# Edits to an antibody Fv directed at a DUF3244 protein

Target, a DUF3244 domain-containing protein from Bacteroidia: MKSFLLCLVFILSGLGAYAHPPKSVELSYDADKGELNISVVHPVKDVKIHYIKDVIISLNGEEKELIKYEKQSDSETFSFTYQIAGLKGGDVINVVADCNKFGKRSAELVID

Starting Fv, with heavy (H:) and light (L:) chains each numbered sequentially: VH: EVQLLESGGGLVQPGGSLRLSCAASGFDFSKSELSWVRQAPGKGLEWVSAISSDGSDTYYADSVKGRFTISRDNSKNTLYLQMNSLRAEDTAVYYCAKSYGFRFYWGQGTLVTVSS VL: DIQMTQSPSSLSASVGDRVTITCRASQSDNLQLNWYQQKPGKAPKLLIYAAYILASGVPSRFSGSGSGTDFTLTISSLQPEDFATYYCQQDTSSFMLTFGQGTKVEIK

In silico complex, binder last:
């Protein structure tokens, strides 16, 4: 029996150099500025070898943006802001962050 | 458009070997993780194996560990499944699959029949 | 391993009936759950992703709900073309994909 979390906790020693999903994706929206804040917790040893390779942002089930990367800007948490104005109450944002080795993690934000 | 085309299925005796291929196009293959999923006749879907984009990490279902080997050749945009020590219960349609965001793309499948 | 358990394994219903299929995950891991429809001889077709969102071209009689470990697919008014097997699937967190065992929907 294998726990789904076993791979994540073993990365620190190089024994867990397997591909793993990001630990979390956190979203917040600043309606005044039309800014979606995206923060991905993805601890890595070498940001040029192991990183979030893309982020897909969807609005109400429709893909709005695919952002590609060739490295991670930080070895622990990868964060950025995406401009998306004109969202209304009930709109649903989904974000998927995909690791270049293996695994993905998503989050959902319902706009107030 | 994403295209996945499996080949290499056929009839093989128990204990035999077979190599499946999946030719891919319409996306950046070298940046995509890939999976094999199978479906025995009249049964549900069963994940078989997965491989990272650079091939450095591989994963297998317990039912196939030690017998199947997943691999890829990024210069040819091709995914492989080497199946050894085949058993009757390996009889299935084998699908190549990939994810993109929340979507999951499937090939048409290739039939493997393991029978005396 | 995360296990996905669907209920029921099969059901029979008439055209126009409301049909409910449930899927339970053995663990919650902030995963997204997908629903697929499969007809004999065809590859699975995505119906719902992210537990709630209809895939392009899917009729509005299909809906999804749930979170955490418990998820539901609903067909509000069953049509003859809805005769198929339905699968739930988690696809976002681990090195393995996990499918429910399937629910066969038969039209009376």
């Amino acid at each position: 029996m294998k726990s789904f979390l076993l791979c994540l906790v073993f990365i620190l020693s190089g024994l867990g150099a397997y591909a793993h999903p990001p630990k979390s994706v956190e979203l917040s929206y600043d309606a005044d500025k039309g800014e979606l804040n995206i923060s991905v917790v993805h601890p890595v040893k070498d940001v040029k070898i192991h990183y979030i390779k893309d982020v897909i942002i969807s609005l109400n089930g429709e893909e709005k943006e695919l952002i590609k990367y060739e490295k991670q800007s930080d070895s622990e948490t990868f964060s950025f802001t995406y401009q998306i104005a004109g969202l209304k109450g009930g709109d649903v944002i989904n974000v998927v962050a995909d690791c270049n080795k293996f695994g993905k993690r998503s989050a959902e934000l319902v706009i107030d | 458009e994403v295209q996945l085309l499996e080949s290499g299925g056929g009839l093989v005796q128990p204990g035999g070997s077979l190599r499946l291929s999946c030719a891919a196009s319409g996306f950046d293959f070298s940046k995509s993780e890939l999976s094999w999923v199978r479906q025995a006749p009249g049964k549900g879907l069963e994940w078989v194996s997965a491989i990272s984009s650079d091939g450095s990490d591989t994963y297998y279902a317990d039912s196939v560990k030690g017998r199947f080997t997943i691999s890829r050749d990024n210069s040819k945009n091709t995914l492989y499944l080497q199946m050894n020590s085949l058993r009757a219960e390996d009889t299935a349609v084998y699908y190549c699959a990939k994810s993109y965001g929340f979507r999951f793309y499937w090939g048409q499948g290739t039939l493997v029949t393991v029978s005396s | 391993d995360i296990q996905m358990t669907q209920s029921p394994s099969s059901l029979s219903a008439s055209v126009g009936d409301r049909v409910t299929i449930t899927c339970r995950a053995s663990q919650s891991d902030n995963l997204q759950l997908n629903w697929y429809q499969q007809k004999p001889g065809k590859a699975p077709k995505l119906l719902i992703y992210a537990a709630y969102i209809l895939a392009s071209g899917v009729p509005s009689r299909f809906s999804g709900s749930g979170s955490g470990t418990d998820f539901t697919l609903t067909i509000s008014s069953l049509q003859p073309e809805d005769f198929a097997t339905y699968y739930c699937q988690q696809d976002t967190s681990s090195f393995m994909l996990t499918f429910g065992q399937g629910t066969k929907v038969e039209i009376k």

All structures and binding outcomes were computed, not measured.

## Step 1

H:p.Ser52Asn + L:p.Ser94Gly replaced serines that respectively rested against target Lys101 and grazed Phe102. When these edits were introduced, predicted binding tightened, and the variant became the baseline. Both new residues made only glancing contacts. Elsewhere, H:Tyr100 reached target Leu66 and L:Phe95 reached Ala19, possibly outweighing a hydrogen bond lost by H:Ser53.

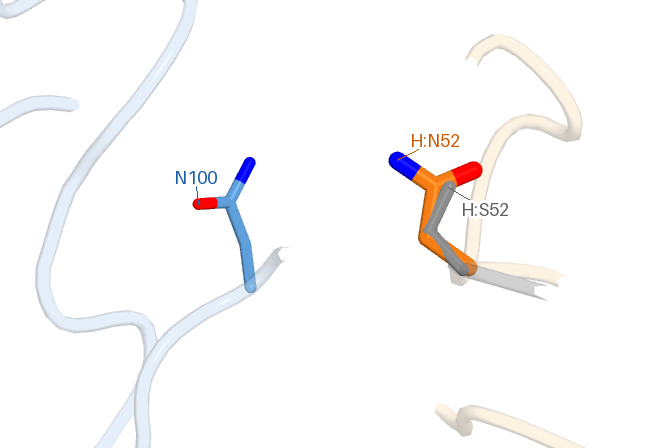
H:p.Ser52Asn, with the old side chain gray, the new one orange and target Asn100 blue. These views use one predicted model apiece and draw its polar contacts as dashes; the discussion ignores those that don't recur across predictions.

## Step 2

H:p.Asp57Glu + L:p.Phe95Tyr altered a salt bridge to target Lys101 and a ring lying against Ala19 and Phe102. The modelled interface was plausibly more stable, and both edits were kept. H:Glu57 retained the bridge and also packed against Lys101, perhaps helped by its extra methylene. L:Tyr95 stayed on Phe102.

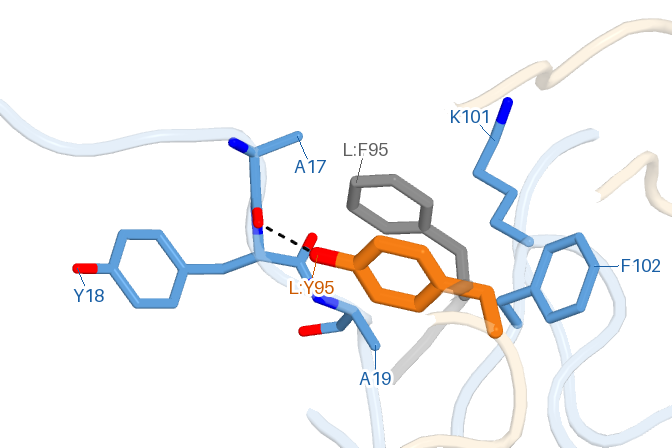
L:p.Phe95Tyr with target Ala19, Lys101 and Phe102.

## Step 3

H:p.Gly101Ala + L:p.Gln32Glu changed a glycine whose backbone hydrogen-bonded to target Lys104 and a glutamine bonded to Ser106. The pair rendered the Fv far less potent in predicted binding and was discarded. L:Glu32 still held Ser106, but H:Ala101 leaned on target Ile56 and lost the Lys104 bond, suggesting that a methyl group disturbed CDR-H3.

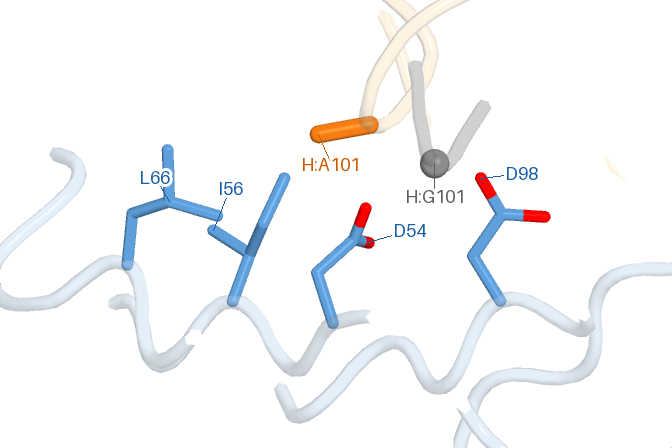
H:p.Gly101Ala with target Asp54, Ile56, Leu66 and Asp98.

## Step 4

H:p.Gly101Ala + L:p.Thr92Tyr replaced the same glycine and a threonine without steady contact. So edited, the Fv was predicted to bind far less readily, and the baseline stood. Both new side chains only brushed the target, and polar links to its Lys53, Lys68, Lys104 and Arg105 disappeared. Suspicion fell on the recurring alanine, although it was never tested alone.

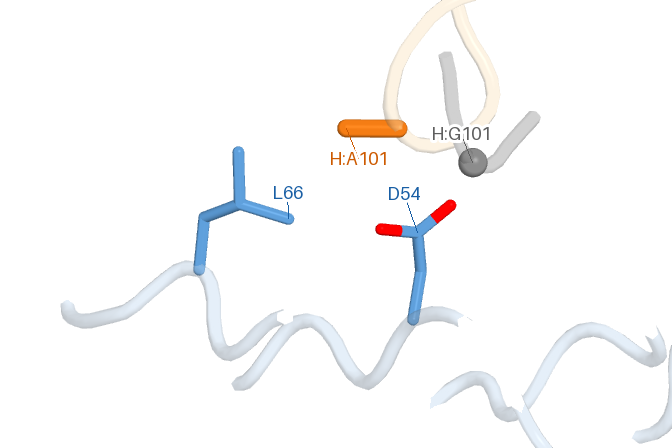
H:p.Gly101Ala with target Asp54 and Leu66.

## Step 5

L:p.Gln32Glu + L:p.Leu97Met changed the partner of target Ser106 and a leucine with no lasting contact. The edits weakened predicted binding and were dropped. L:Met97 remained unengaged, while L:Glu32 merely skimmed Lys104 and Ser106. The missing hydrogen bond may have mattered, although glutamate had kept it in step 3.

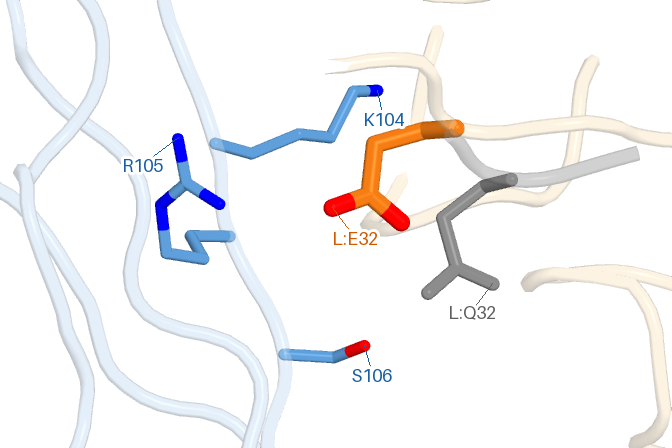
L:p.Gln32Glu with target Lys104, Arg105 and Ser106.

## Step 6

H:p.Tyr100Glu + H:p.Arg103Lys + L:p.Asp29Ile replaced a tyrosine that covered target Ile56 and hydrogen-bonded to Glu63, along with the respective salt-bridge partners of Glu63 and Arg105. The result was a far looser predicted binder than the baseline and was rejected. In a shifted pose, H:Glu100 paired with target Lys68, which H:Asp28 released. H:Lys103 kept its bridge, and L:Ile29 disengaged. Exchanging a ring for a charge beside a hydrophobic patch plausibly contributed.

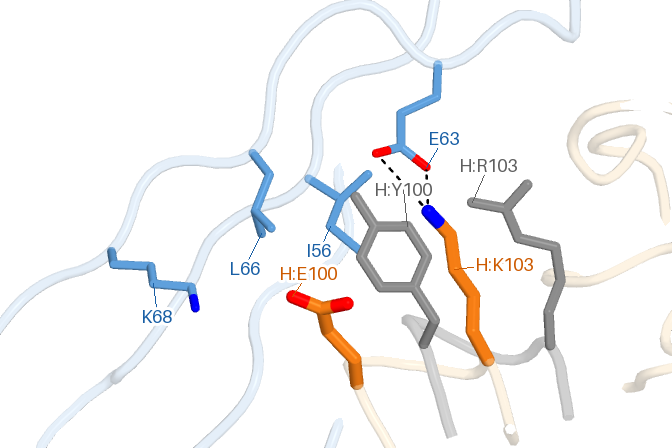
H:p.Tyr100Glu + H:p.Arg103Lys with target Ile56, Glu63, Leu66 and Lys68.

## Step 7

H:p.Asn52Tyr + L:p.Ser93Phe + L:p.Tyr95Trp enlarged two residues bonded to the target backbone, at Asn100 and Gly103, and a ring resting on Phe102. With these introduced, computed binding was much looser, and none was kept. H:Tyr52 bonded to the Lys101 backbone instead, L:Phe93 met target Ala19 and L:Trp95 remained on Phe102. H:Ala50 and H:Glu57 lost their packing, suggesting crowding around this target loop.

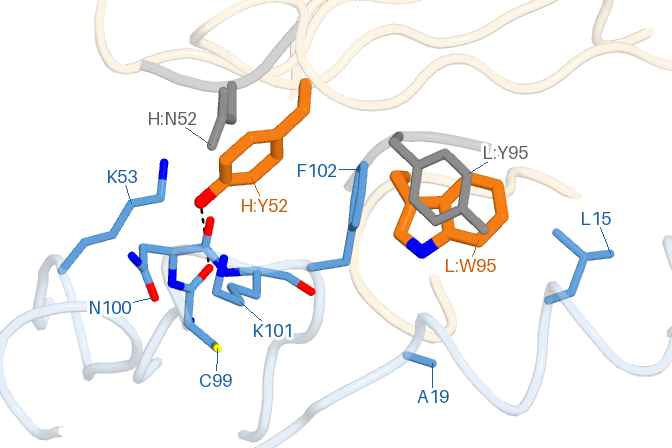
H:p.Asn52Tyr + L:p.Tyr95Trp with target Ala19, Asn100, Lys101 and Phe102.

## Step 8

H:p.Asp28Ser + H:p.Arg103Leu + L:p.Asn30Ile + L:p.Thr92Asp replaced, in order, the salt-bridge partners of target Lys68 and Glu63, an asparagine bonded to the Lys104 backbone, and an unengaged threonine. The interface was predicted to be far less stable, so the baseline remained. No reliable pose emerged, leaving the removal of polar anchors a tentative explanation.

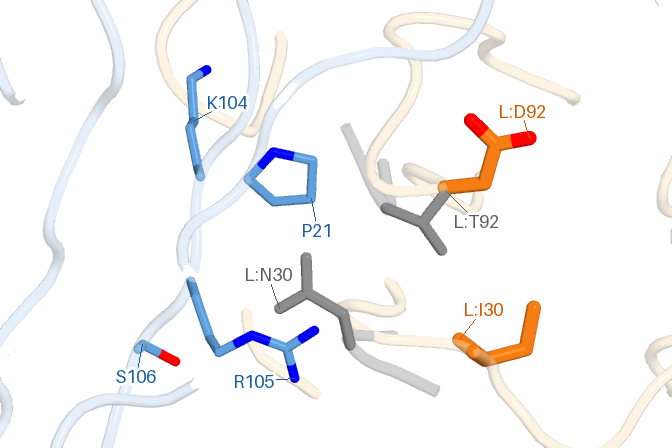
L:p.Asn30Ile + L:p.Thr92Asp laid onto the baseline pose, with target Lys104, Arg105 and Ser106.

## Step 9

H:p.Asp28Asn + H:p.Glu33Leu + L:p.Gly94Glu changed acids paired with target Lys68 and Lys53, and a glycine grazing Phe102 and Lys104. The set rendered the Fv far less potent in modelled binding and was abandoned. Its contacts could not be placed with confidence, but neutralizing two acids facing lysines may have been costly.

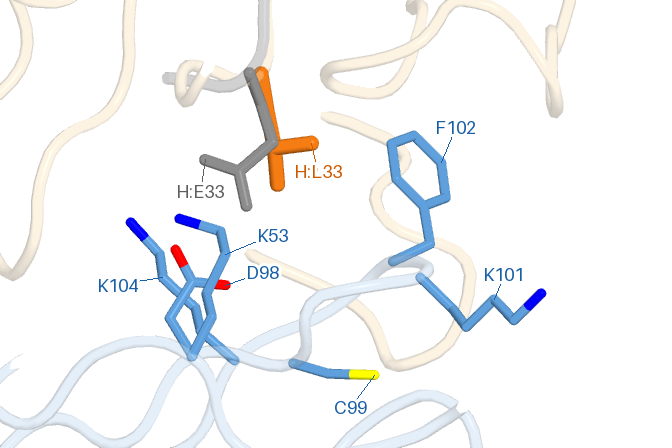
H:p.Glu33Leu with target Lys53, Asp98, Phe102 and Lys104.

## Step 10

H:p.Asn52Tyr + H:p.Tyr100Leu + H:p.Gly101Gln replaced the hydrogen-bond partners of target Asn100, Glu63 and Lys104. The edited Fv was expected to bind far less readily and was set aside. The pose moved: H:Tyr52 lay on target Lys101 and Phe102, H:Leu100 lost steady contact, and H:Gln101 met Leu66 and Lys68. Packing apparently could not replace the lost hydrogen bonds.

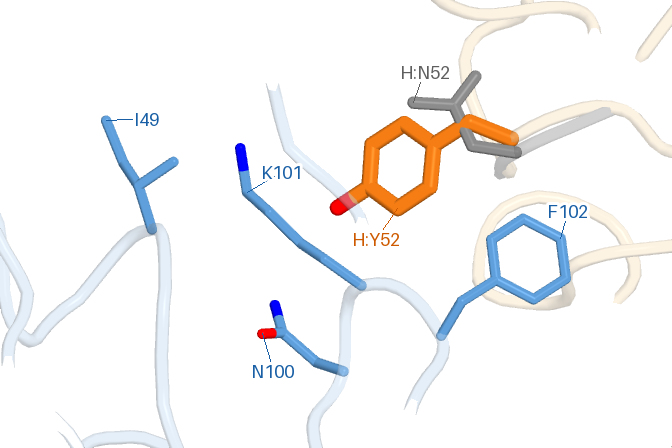
H:p.Asn52Tyr with target Ile49, Asn100, Lys101 and Phe102.

## Step 11

H:p.Glu57Asn + H:p.Phe104Tyr + L:p.Gln32Glu + L:p.Tyr95Ala altered the bridge to target Lys101, an unengaged phenylalanine, and contacts with Ser106 and Phe102. Together they had essentially no effect on predicted binding and were not adopted. H:Asn57 lost the bridge but kept its packing, and H:Tyr104 brushed target Lys104. L:Glu32 and L:Ala95 held their partners, so the surviving contacts perhaps sufficed.

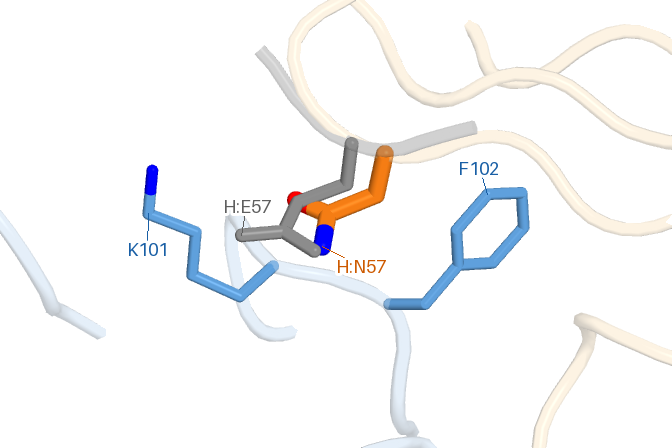
H:p.Glu57Asn with target Lys101 and Phe102.

## Step 12

H:p.Ser99Arg + H:p.Arg103Tyr + L:p.Asn30Gln + L:p.Gly94Pro changed a serine and an asparagine hydrogen-bonded to target Lys104, an arginine paired with Glu63, and a glycine near Phe102. The result was a much looser predicted binder than the baseline and was discarded. No dependable pose was obtained. Repulsion between H:Arg99 and Lys104, or a proline-constrained CDR-L3, were possible causes.

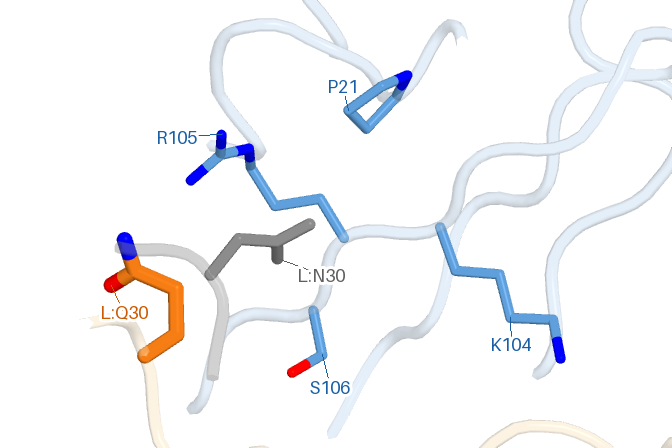
L:p.Asn30Gln laid onto the baseline pose, with target Lys104, Arg105 and Ser106.

## Step 13

H:p.Ile51Phe + L:p.Asp29Asn + L:p.Gly94Asn replaced the aspartate paired with target Arg105 and two residues skimming Phe102. Once they were introduced, predicted binding loosened, and the baseline was retained. None of the new residues held a steady contact, and the shifted Fv gained a bridge to target Lys104 while losing those to Lys53 and Lys68. Added bulk may have moved the loops.

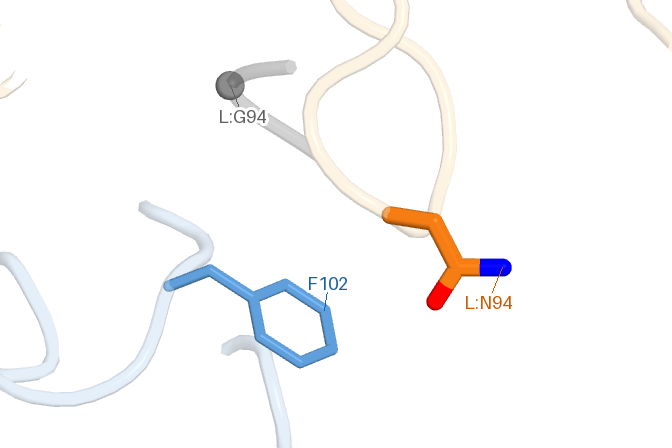
L:p.Gly94Asn with target Phe102.

## Step 14

H:p.Lys31His + H:p.Ile51Ser + L:p.Asp29Gln changed a lysine bridged to target Glu70 and backbone-bonded to Lys53, the isoleucine near Phe102, and the partner of Arg105. The modelled interface was plausibly more stable, and this variant became the baseline. H:His31 kept the backbone bond, packed against target Lys53 and Lys68, and hydrogen-bonded to Asp54. H:Ser51 still only grazed Phe102, which H:Glu57 now also contacted. Imidazole can both pack and hydrogen-bond, which may have offset the lost Glu70 and Arg105 bridges.

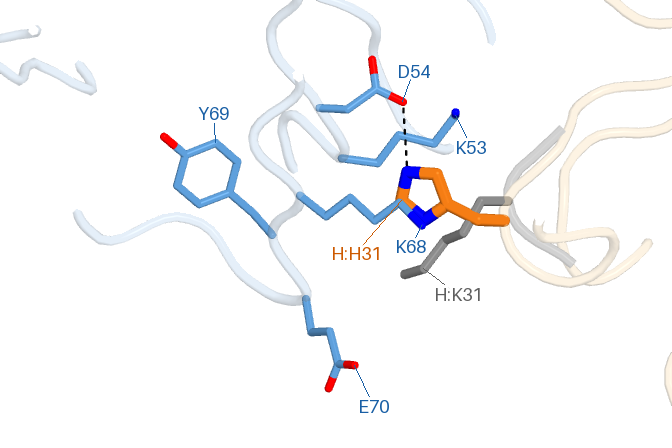
H:p.Lys31His with target Lys53, Asp54, Lys68 and Glu70.

## Step 15

H:p.Glu33Asp + H:p.Ser53Arg + L:p.Leu54Arg + L:p.Thr92Tyr replaced three residues with little or no contact and a glutamate that touched target Lys53 and Phe102, bridged to Lys104 and sat near the like-charged Asp98. The edits rendered the Fv more potent in predicted binding and were kept. H:Arg53 hydrogen-bonded to target Tyr51 and paired with Glu70, a plausible benefit of its long, cationic side chain. H:Asp33 lost the bridge but stayed by Phe102 and Asp98. Neither new light-chain residue engaged the target.

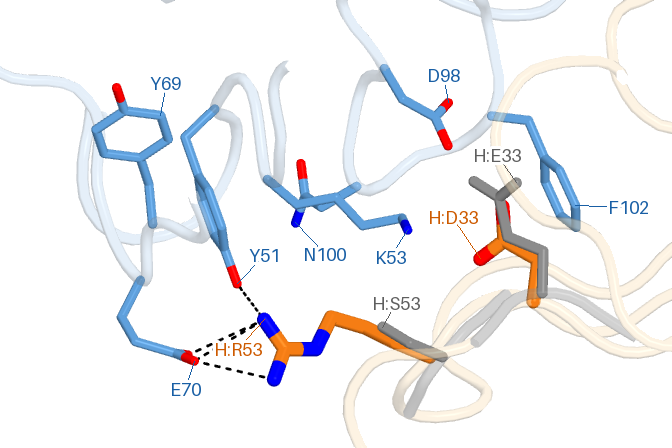
H:p.Glu33Asp + H:p.Ser53Arg with target Tyr51, Glu70, Asp98 and Phe102.

## Final design and target preferences

The best design combined steps 1, 2, 14 and 15 and was predicted to bind far better than the start, with a confidently modelled interface.

Final sequence: VH: EVQLLESGGGLVQPGGSLRLSCAASGFDFSHSDLSWVRQAPGKGLEWVSASNRDGSETYYADSVKGRFTISRDNSKNTLYLQMNSLRAEDTAVYYCAKSYGFRFYWGQGTLVTVSS VL: DIQMTQSPSSLSASVGDRVTITCRASQSQNLQLNWYQQKPGKAPKLLIYAAYIRASGVPSRFSGSGSGTDFTLTISSLQPEDFATYYCQQDYSGYMLTFGQGTKVEIK

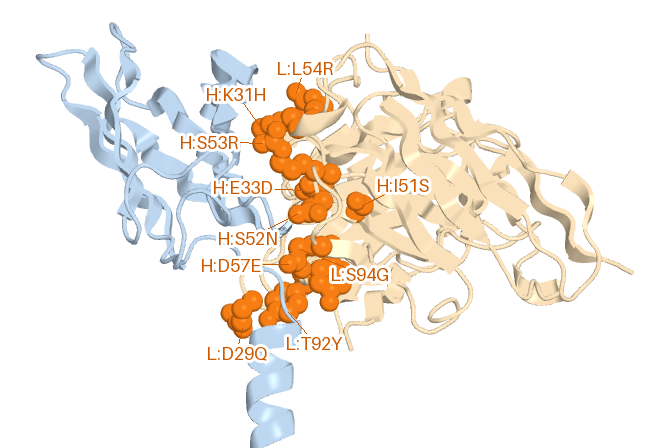
The final complex, with the target pale blue, the binder pale orange and changed side chains as orange spheres.

The predictions favored surrounding target Phe102 with H:Asp33, H:Ala50, H:Asn52, H:Glu57, H:Tyr59 and L:Tyr95, and covering hydrophobic strand residues with aromatics: H:Tyr100 on Ile56 and Leu66, and H:Phe102 on Val96. They also favored acids facing target lysines, with H:Asp28 at Lys68, H:Glu57 at Lys101 and L:Asp91 at Lys104. A polar ring at H:His31, a long base at H:Arg53 and a hydrogen bond from L:Gln32 to target Ser106 rounded out the site, whereas the bridge to target Arg105 appeared dispensable.

Because edits always came in groups, individual effects remained inferences. The predictions disfavored every variant that replaced H:Asp28, H:Tyr100, H:Gly101, H:Arg103, L:Asn30 or L:Gly94, or that enlarged H:Asn52 to tyrosine. They thus favored keeping these loop glycines and polar anchors and avoiding extra bulk around target Phe102.